# Antibody substitutions at the surface of a nuclease-like protein

The target is a probable nuclease-like protein from Hyphomicrobiales. Its modelled binding site combines loops with neighboring strands and helices, setting aromatic and aliphatic side chains among charges of both signs.

Target sequence: MRRKALPALFAALAIVHDSAGAADYSGRARVIDGDTISIRNQRIRIAAIDACERDQTGLKDGKLWRCGVAARSYLGKMIDGQHVRCDTIDQDQYRRLVGQCFIGDVDIGLAMVKAGLAEAMLRYLPATHSISEVEYGQAESRAREGGFGMWSAEIESPHEYRRSKPSRIP

Starting antibody Fv: VH: EVQLVQSGAEVKKPGSSVKVSCKASGGSISDDPISWVRQAPGQGLEWMGVILSSKGYKNYAQKFQGRVTITADESTSTAYMELSSLRSEDTAVYYCAREFDKSGRLDSWGQGTLVTVSS VL: NFMLTQPHSVSESPGKTVTISCTRSSGSIGSDPVQWYQQRPGSAPTTVIYENSKRPSGVPDRFSGSIDSSSNSASLTISGLKTEDEADYYCQSLDQSVNSQVFGGGTKLTVL

Co-folded model of the target and the binder:
């Protein structure tokens, strides 16, 4: 009788590197707010979007609507129990990463725009980014036409809301 | 009314660096995009880059990529532009300007900072 | 990437009308809003026209802006010229393909 038992080899190398990306971050994500997540205790700003601010509200059908809560909740439901992969585009001076984040082939930032919970905002990204301006623009236009999320509310844009706040400087 | 006040004129040697400051008064700097634009003597306006500090976004003109660094200190409402490996053609007035809306309109300009690069 | 081309200089007499052109080298002039800035010697630029044709508060209505798709250009028109209008004028638009601000080369207006 010949029995061959091969020990299981530990395959430790998990990272598939795209030559265009610097480093990626992947793992189970935790939602911070409508455009910010945490993976392995690293904060990542979801690129190309401007979500409702955390405390931002408006009116839907004459009733109070908490846009910032809705954005965070939708993001949380999307990523709950999911493996999230982020392709890093940049890092700010506070060591926060900026990245395009995915669940499988689903672009999380694009999903937020489609739901009307964020505006597309590719304007200020590095010129070498690979995010499709056409795809994000079309997604926003469809959300506006369909009246999704903020597009059926009486509400300021996230940018206008930030400008309307009192100055933080004494 | 938001005012942008820049640091004073500087004289620099070739190969050195300069860091120009731009302080916002009467408002916050972190939630508005701040662009940097330079103007060589007798020449036109040249965009260098932009920062939107609250989102951590920044972008530089290709010509300056690798030599320019734009930062902001939210606690002091001050933006900074640092240009390295200076050469004589970098002699210019350097402006900071606040972007007003999505059209790209620059609505508040600092007074300008003359940087002279000479031996 | 596109360029904005302006004449180097224009001149006209007080009371007359001048038009400063701004021609876009590629893509449509209508794709990205055009701003116009006035710069007097020793001063920072100030906006005189934004979003192709709108005036900021405090800018006289003798300043007007337009775009023309057939020539792929923008125009700044100043009627009733005054000596105080003598300045450099710049058009500006956004190049969204590289997220860059693009300025024209500037036009020196002389009021003789």
């Amino acid at each position: 009788m010949r029995r061959k038992a091969l020990p299981a080899l530990f395959a430790a190398l998990a990272i598939v590197h795209d030559s265009a990306g610097a480093a990626d971050y992947s793992g189970r994500a935790r939602v911070i707010d409508g455009d910010t997540i945490s993976i392995r205790n690293q904060r990542i700003r979801i690129a190309a979007i401007d979500a409702c601010e955390r405390d931002q509200t408006g009116l839907k059908d004459g009733k109070l609507w908490r846009c910032g809560v809705a954005a965070r909740s939708y993001l949380g439901k999307m990523i709950d129990g999911q493996h999230v992969r982020c392709d890093t585009i940049d890092q700010d001076q506070y060591r926060r990463l900026v990245g395009q984040c995915f669940i499988g082939d689903v672009d999380i930032g694009l999903a937020m725009v489609k739901a009307g919970l964020a505006e597309a905002m590719l304007r200020y990204l590095p010129a070498t980014h690979s995010i499709s301006e056409v795809e994000y623009g079309q997604a926003e236009s469809r959300a506006r036409e369909g009246g999704f999320g903020m597009w059926s509310a009486e509400i300021e844009s996230p940018h206008e809301y930030r400008r309307s706040k009192p100055s933080r400087i004494p | 009314e938001v005012q942008l006040v820049q640091s004073g004129a500087e004289v620099k040697k070739p190969g050195s660096s300069v860091k120009v400051s731009c302080k916002a008064s009467g408002g916050s700097i972190s939630d508005d995009p701040i662009s940097w634009v330079r103007q060589a003597p007798g020449q036109g306006l040249e965009w260098m880059g932009v920062i939107l500090s609250s989102k951590g976004y920044k972008n530089y003109a290709q010509k300056f990529q690798g030599r320019v660094t734009i930062t902001a200190d939210e606690s002091t409402s001050t933006a900074y532009m640092e240009l390295s490996s200076l050469r004589s053609e970098d002699t210019a007035v350097y402006y900071c300007a606040r972007e007003f809306d999505k059209s790209g309109r620059l609505d508040s300009w600092g007074q300008g900072t003359l940087v002279t690069v000479s031996s | 990437n596109f360029m904005l081309t302006q004449p180097h200089s224009v001149s006209e007499s007080p009371g007359k009308t001048v038009t400063i052109s701004c021609t876009r080298s590629s893509g449509s002039i209508g794709s990205d809003p055009v701003q116009w800035y006035q710069q007097r010697p020793g001063s920072a630029p100030t906006t005189v026209i934004y979003e192709n044709s709108k005036r900021p508060s405090g800018v006289p209505d003798r300043f007007s802006g337009s775009i023309d798709s057939s020539s792929n250009s923008a125009s700044l028109t100043i009627s009733g010229l005054k000596t105080e209008d003598e300045a450099d004028y710049y058009c500006q638009s956004l190049d969204q393909s590289v997220n860059s601000q693009v300025f024209g080369g500037g036009t020196k207006l002389t009021v003789l």

The structures and binding effects described here come from computation, and none has been measured. HC and LC denote the antibody's heavy and light chains, and residues without either label belong to the target. Numbering is sequential along each chain.

In the starting model, both chains meet the target loop from M121 to A127, while the HC also reaches R45, D50, R162 and R163. Each trial modifies the template, the best design so far, and is compared with it.

## 1. E to Q at HC position 99

HC E99, in CDR-H3, forms a salt bridge with R123 and hydrogen bonds to Y124 and, through its backbone, R163. Substitution with glutamine is disfavored by the calculation, and the template stands. The variant cannot be placed reliably on the target. Because glutamine keeps roughly the same shape, the missing negative charge is the likely cause.

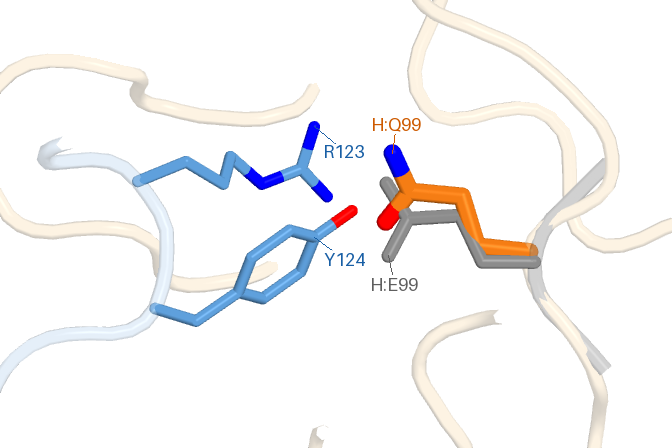
E to Q at HC position 99, overlaid on the template's pose, with the old side chain gray, the new one orange, and target residues R123 and Y124 blue. Only one of the repeated predictions is pictured each time, with dashes for its possible hydrogen bonds; the text follows the consensus of the predictions, so the two can differ.

## 2. V to F at LC position 98

Phenylalanine replaces LC V98, a CDR-L3 residue resting against A127. The calculation disfavors the change, so valine stays. No dependable pose emerges, although the ring may simply be too large for this contact.

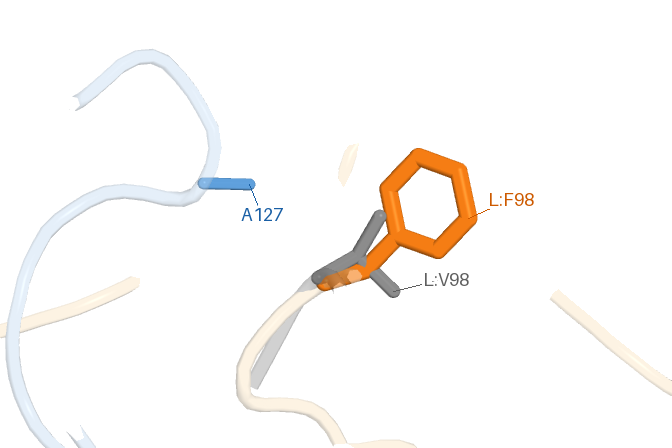
V to F at LC position 98, beside target A127.

## 3. N to I at LC position 99

LC N99 lies against R123 and hydrogen bonds to the backbone of L122, R123 and L125. Isoleucine in its place is strongly disfavored and is dropped. The resulting pose is uncertain, but a hydrocarbon side chain cannot reproduce the amide's bonds to the loop, which probably accounts for the penalty.

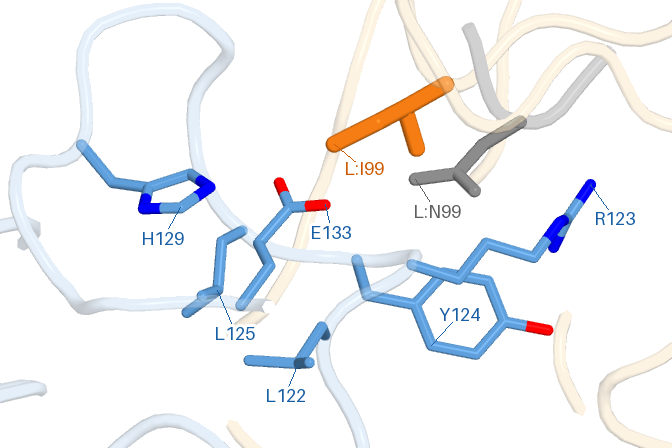
N to I at LC position 99, with target residues L122 to L125, H129 and E133.

## 4. Q to K at LC position 96

This trial puts lysine in place of LC Q96, which only grazes E133. Favored by the calculation, the variant becomes the template. LC K96 forms a salt bridge with E133, and this charge pairing plausibly outweighs the loss of a hydrogen bond between the HC K102 backbone and R123.

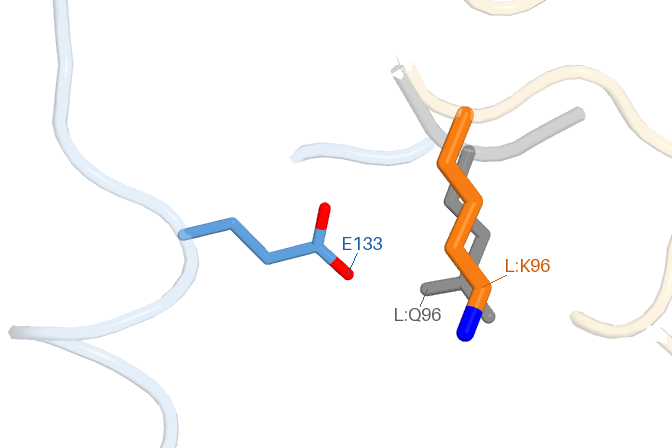
Q to K at LC position 96, beside target E133.

## 5. D to Y at HC position 101

HC D101, in marginal contact with Y124, is changed to tyrosine. The substitution is disfavored, leaving the template as it was.

The ring lies against M121, Y124, H159 and R162, and the residue adds hydrogen bonds, but the antibody shifts. Salt bridges from HC D32 to R163 and from HC K55 to E53 disappear as others form. Accommodating the ring in this template may cost more than its contacts return.

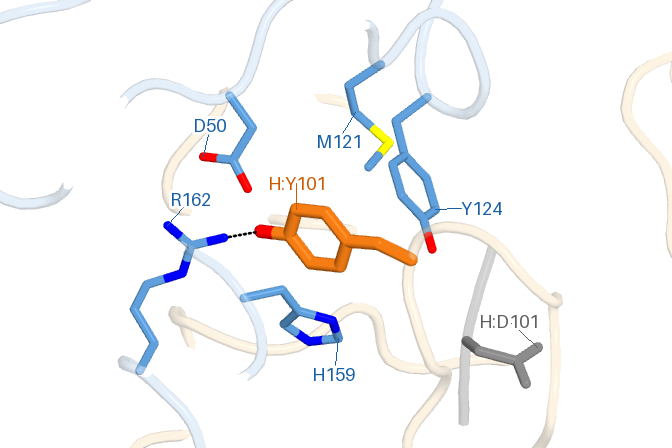
D to Y at HC position 101, among target residues D50, M121, Y124, H159 and R162.

## 6. V to A at HC position 50

Alanine shortens HC V50, a CDR-H2 residue that sits against Y124. The calculation is essentially indifferent, and valine is retained. Alanine still touches Y124, and HC W47 gains contact with that ring as HC L52 loses it. The surrounding packing seems able to adjust to either small side chain.

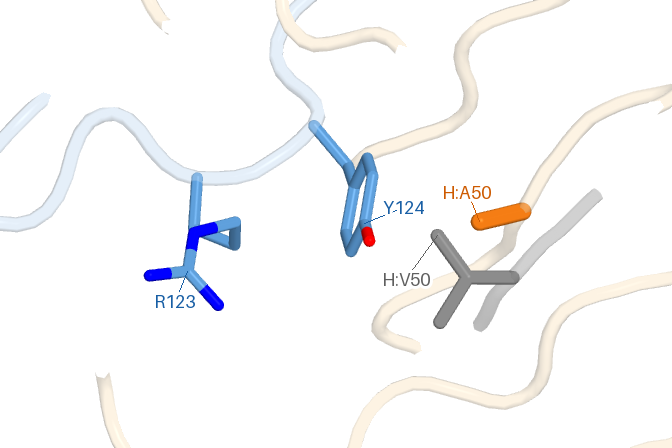
V to A at HC position 50, with target R123 and Y124.

## 7. S to V at HC position 54 and G to R at HC position 56

Valine replaces HC S54, whose backbone hydrogen bonds to R45, and arginine replaces HC G56, which lightly brushes D92 and V98. Together they are strongly disfavored, and neither is kept. The model yields no trustworthy pose. Added bulk or the loss of glycine's conformational freedom could distort CDR-H2, but the two effects cannot be separated.

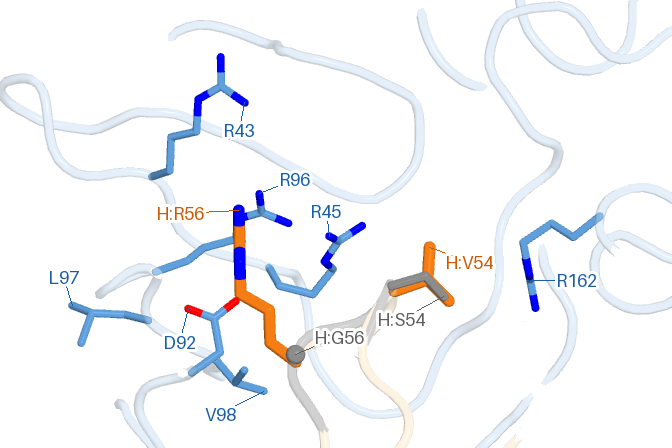
S to V at HC position 54 and G to R at HC position 56, overlaid on the template's pose, with target residues including R45, D92 and V98.

## 8. P to S at HC position 33

In CDR-H1, HC P33 leans on Y124. The calculation favors serine here, and it enters the template. Serine preserves the contact and adds a hydrogen bond to Y124, a likely source of the gain. Elsewhere, HC D107 pairs with R163, while HC N59 loses touch with P126.

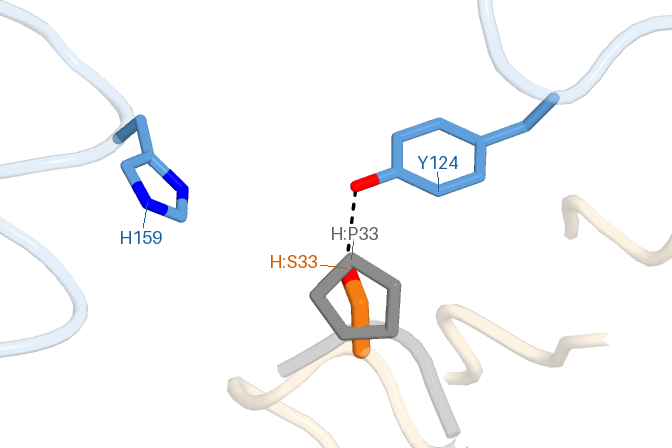
P to S at HC position 33, with target Y124 and H159.

## 9. S to T at HC position 35 and D to N at HC position 101

HC S35 and HC D101, which make only glancing contact with R123 and H159 respectively, become threonine and asparagine. The pair is heavily disfavored and is set aside.

HC T35 has no persistent target contact, and HC N101 merely skims H159 and E160. Losses appear elsewhere, including the HC E99 hydrogen bond to Y124 and the HC K55 salt bridge with E53. The harm may therefore be indirect, and it cannot be assigned to either substitution.

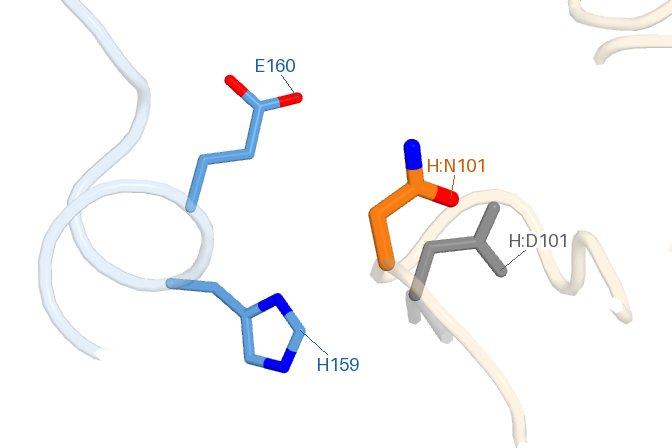
D to N at HC position 101, with target H159 and E160.

## 10. K to Y at HC position 102

HC K102 forms a salt bridge with E119 and a hydrogen bond to the backbone of A120. Exchanging it for tyrosine is strongly disfavored by the calculation, so lysine remains. The ring settles against M121, Y124 and H159 in a shifted pose, where HC S33 and HC V50 lose their packing against Y124. The lysine's charge pair probably helps hold the antibody in register.

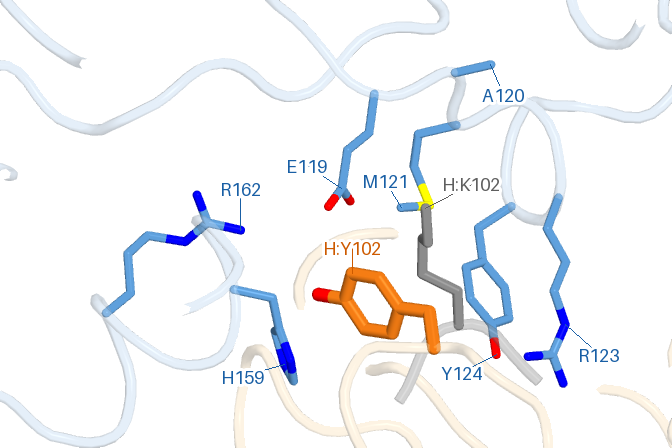
K to Y at HC position 102, with target residues including E119, A120, M121, Y124 and H159.

## 11. K to F at HC position 58

Phenylalanine is substituted for HC K58, which pairs with D90 and hydrogen bonds to the Q91 backbone. The calculation disfavors this by a wide margin, and the template is unchanged. Only a faint contact with Q91 remains, suggesting that a nonpolar ring is a poor match for this polar patch.

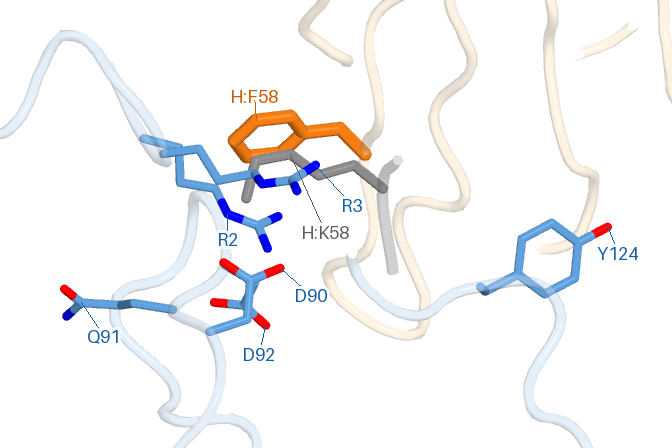
K to F at HC position 58, with target residues including D90, Q91 and D92.

## 12. Q to L at LC position 101

LC Q101, which scarcely reaches R123, becomes leucine. This substitution is favored and carried forward. Leucine makes equally little contact. HC R98 comes to rest against R163, while HC E74 loses a salt bridge with R168 and HC E99 its hydrogen bond to Y124. These contacts do not readily explain the gain.

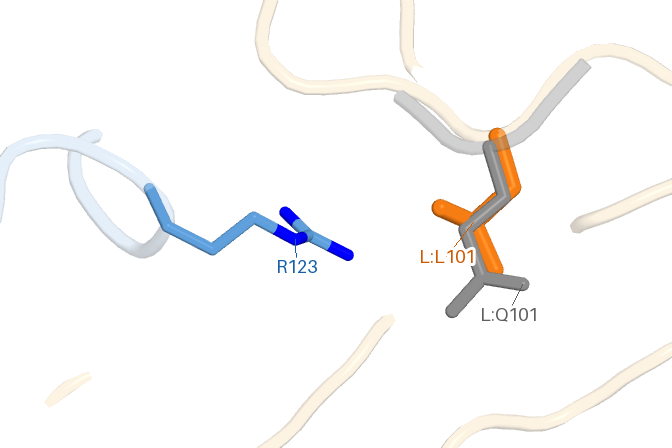
Q to L at LC position 101, beside target R123.

## 13. F to V at HC position 100 and D to Y at HC position 101

Valine replaces HC F100, whose backbone hydrogen bonds to H159, and tyrosine replaces HC D101, which grazes Y124 and H159. The calculation favors the combination, making it the template.

HC V100 has no lasting target contact, whereas HC Y101 hydrogen bonds to D50 and nestles against M121, Y124 and H159. The same tyrosine is disfavored in trial 5, so a smaller neighbor may help it fit. However, the template has also acquired HC S33 and LC L101 since then, and no single substitution can take the credit.

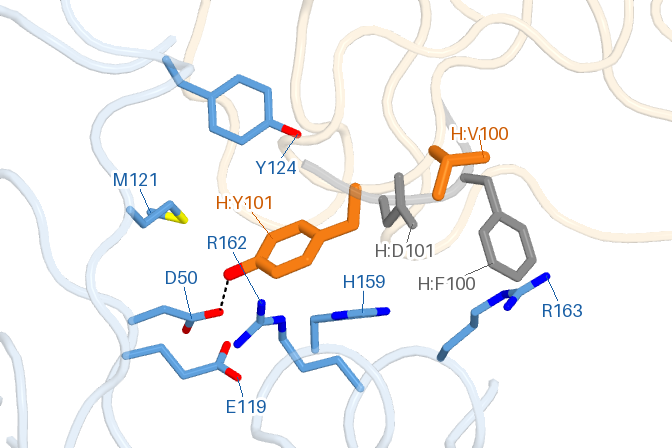
F to V at HC position 100 and D to Y at HC position 101, with target residues including D50, M121, Y124 and H159.

## 14. D to H at HC position 31

HC D31 contacts H159 and forms a salt bridge with R162. Histidine in its place is neither favored nor disfavored, and the template keeps aspartate. HC H31 lies along R162 and R163, with hydrogen bonds from its backbone to H159 and from its side chain to the R162 backbone. These may offset the lost charge pair.

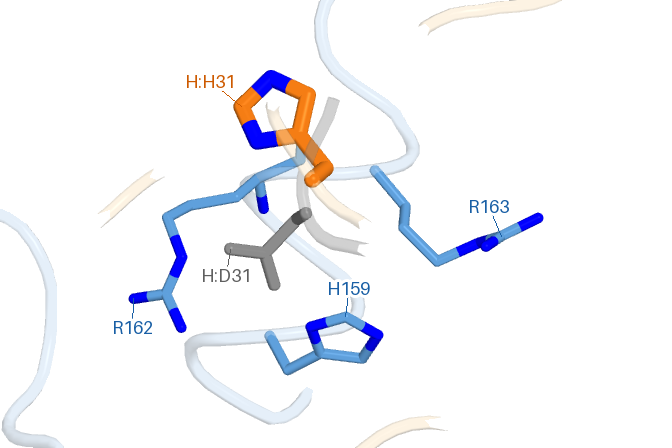
D to H at HC position 31, with target H159, R162 and R163.

## The resulting design and the target's preferences

The best design comes from trial 13: VH: EVQLVQSGAEVKKPGSSVKVSCKASGGSISDDSISWVRQAPGQGLEWMGVILSSKGYKNYAQKFQGRVTITADESTSTAYMELSSLRSEDTAVYYCAREVYKSGRLDSWGQGTLVTVSS VL: NFMLTQPHSVSESPGKTVTISCTRSSGSIGSDPVQWYQQRPGSAPTTVIYENSKRPSGVPDRFSGSIDSSSNSASLTISGLKTEDEADYYCQSLDKSVNSLVFGGGTKLTVL

It carries HC S33, HC V100, HC Y101, LC K96 and LC L101. The calculation strongly favors it over the start and models its interface with confidence.

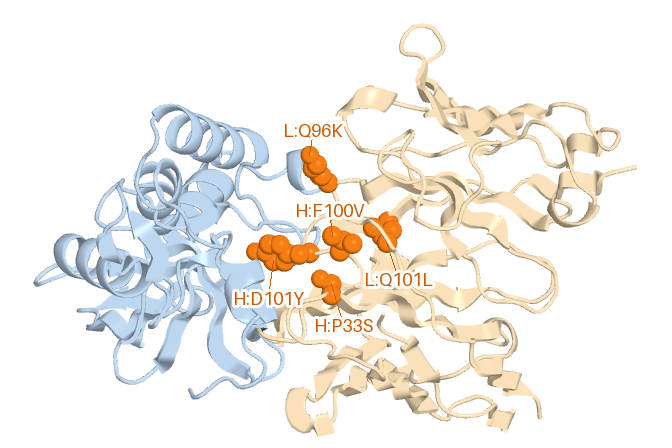
The final complex, with the target pale blue, the antibody pale orange and side chains that differ from the start as orange spheres.

The predictions favor a binder that surrounds M121 and Y124 with aliphatic and aromatic side chains, here HC L52, HC Y57 and HC Y101, and offers Y124 a small hydrogen-bonding partner at HC position 33. Tyrosine at HC position 101 is favored only in the later template, alongside HC V100. On the same target loop, R123 calls for an acid at HC position 99, and the backbone for an amide at LC position 99.

Lysines suit the acidic patches: HC K102 meets E119, and HC K55, never varied, meets D35 and D50. Lysine is also preferred at HC position 58 and LC position 96, although their salt bridges with D90 and E133 do not persist in the final model. Leucine is favored at LC position 101 for unclear reasons, while HC positions 31 and 50 tolerate the alternatives tried.

The predictions argue against trading charged or hydrogen-bonding anchors for hydrophobic bulk, placing a large ring at LC position 98, or enlarging HC positions 54 and 56 together. They also caution against pairing HC T35 with HC N101, and against extra contacts that come at the price of a shifted pose.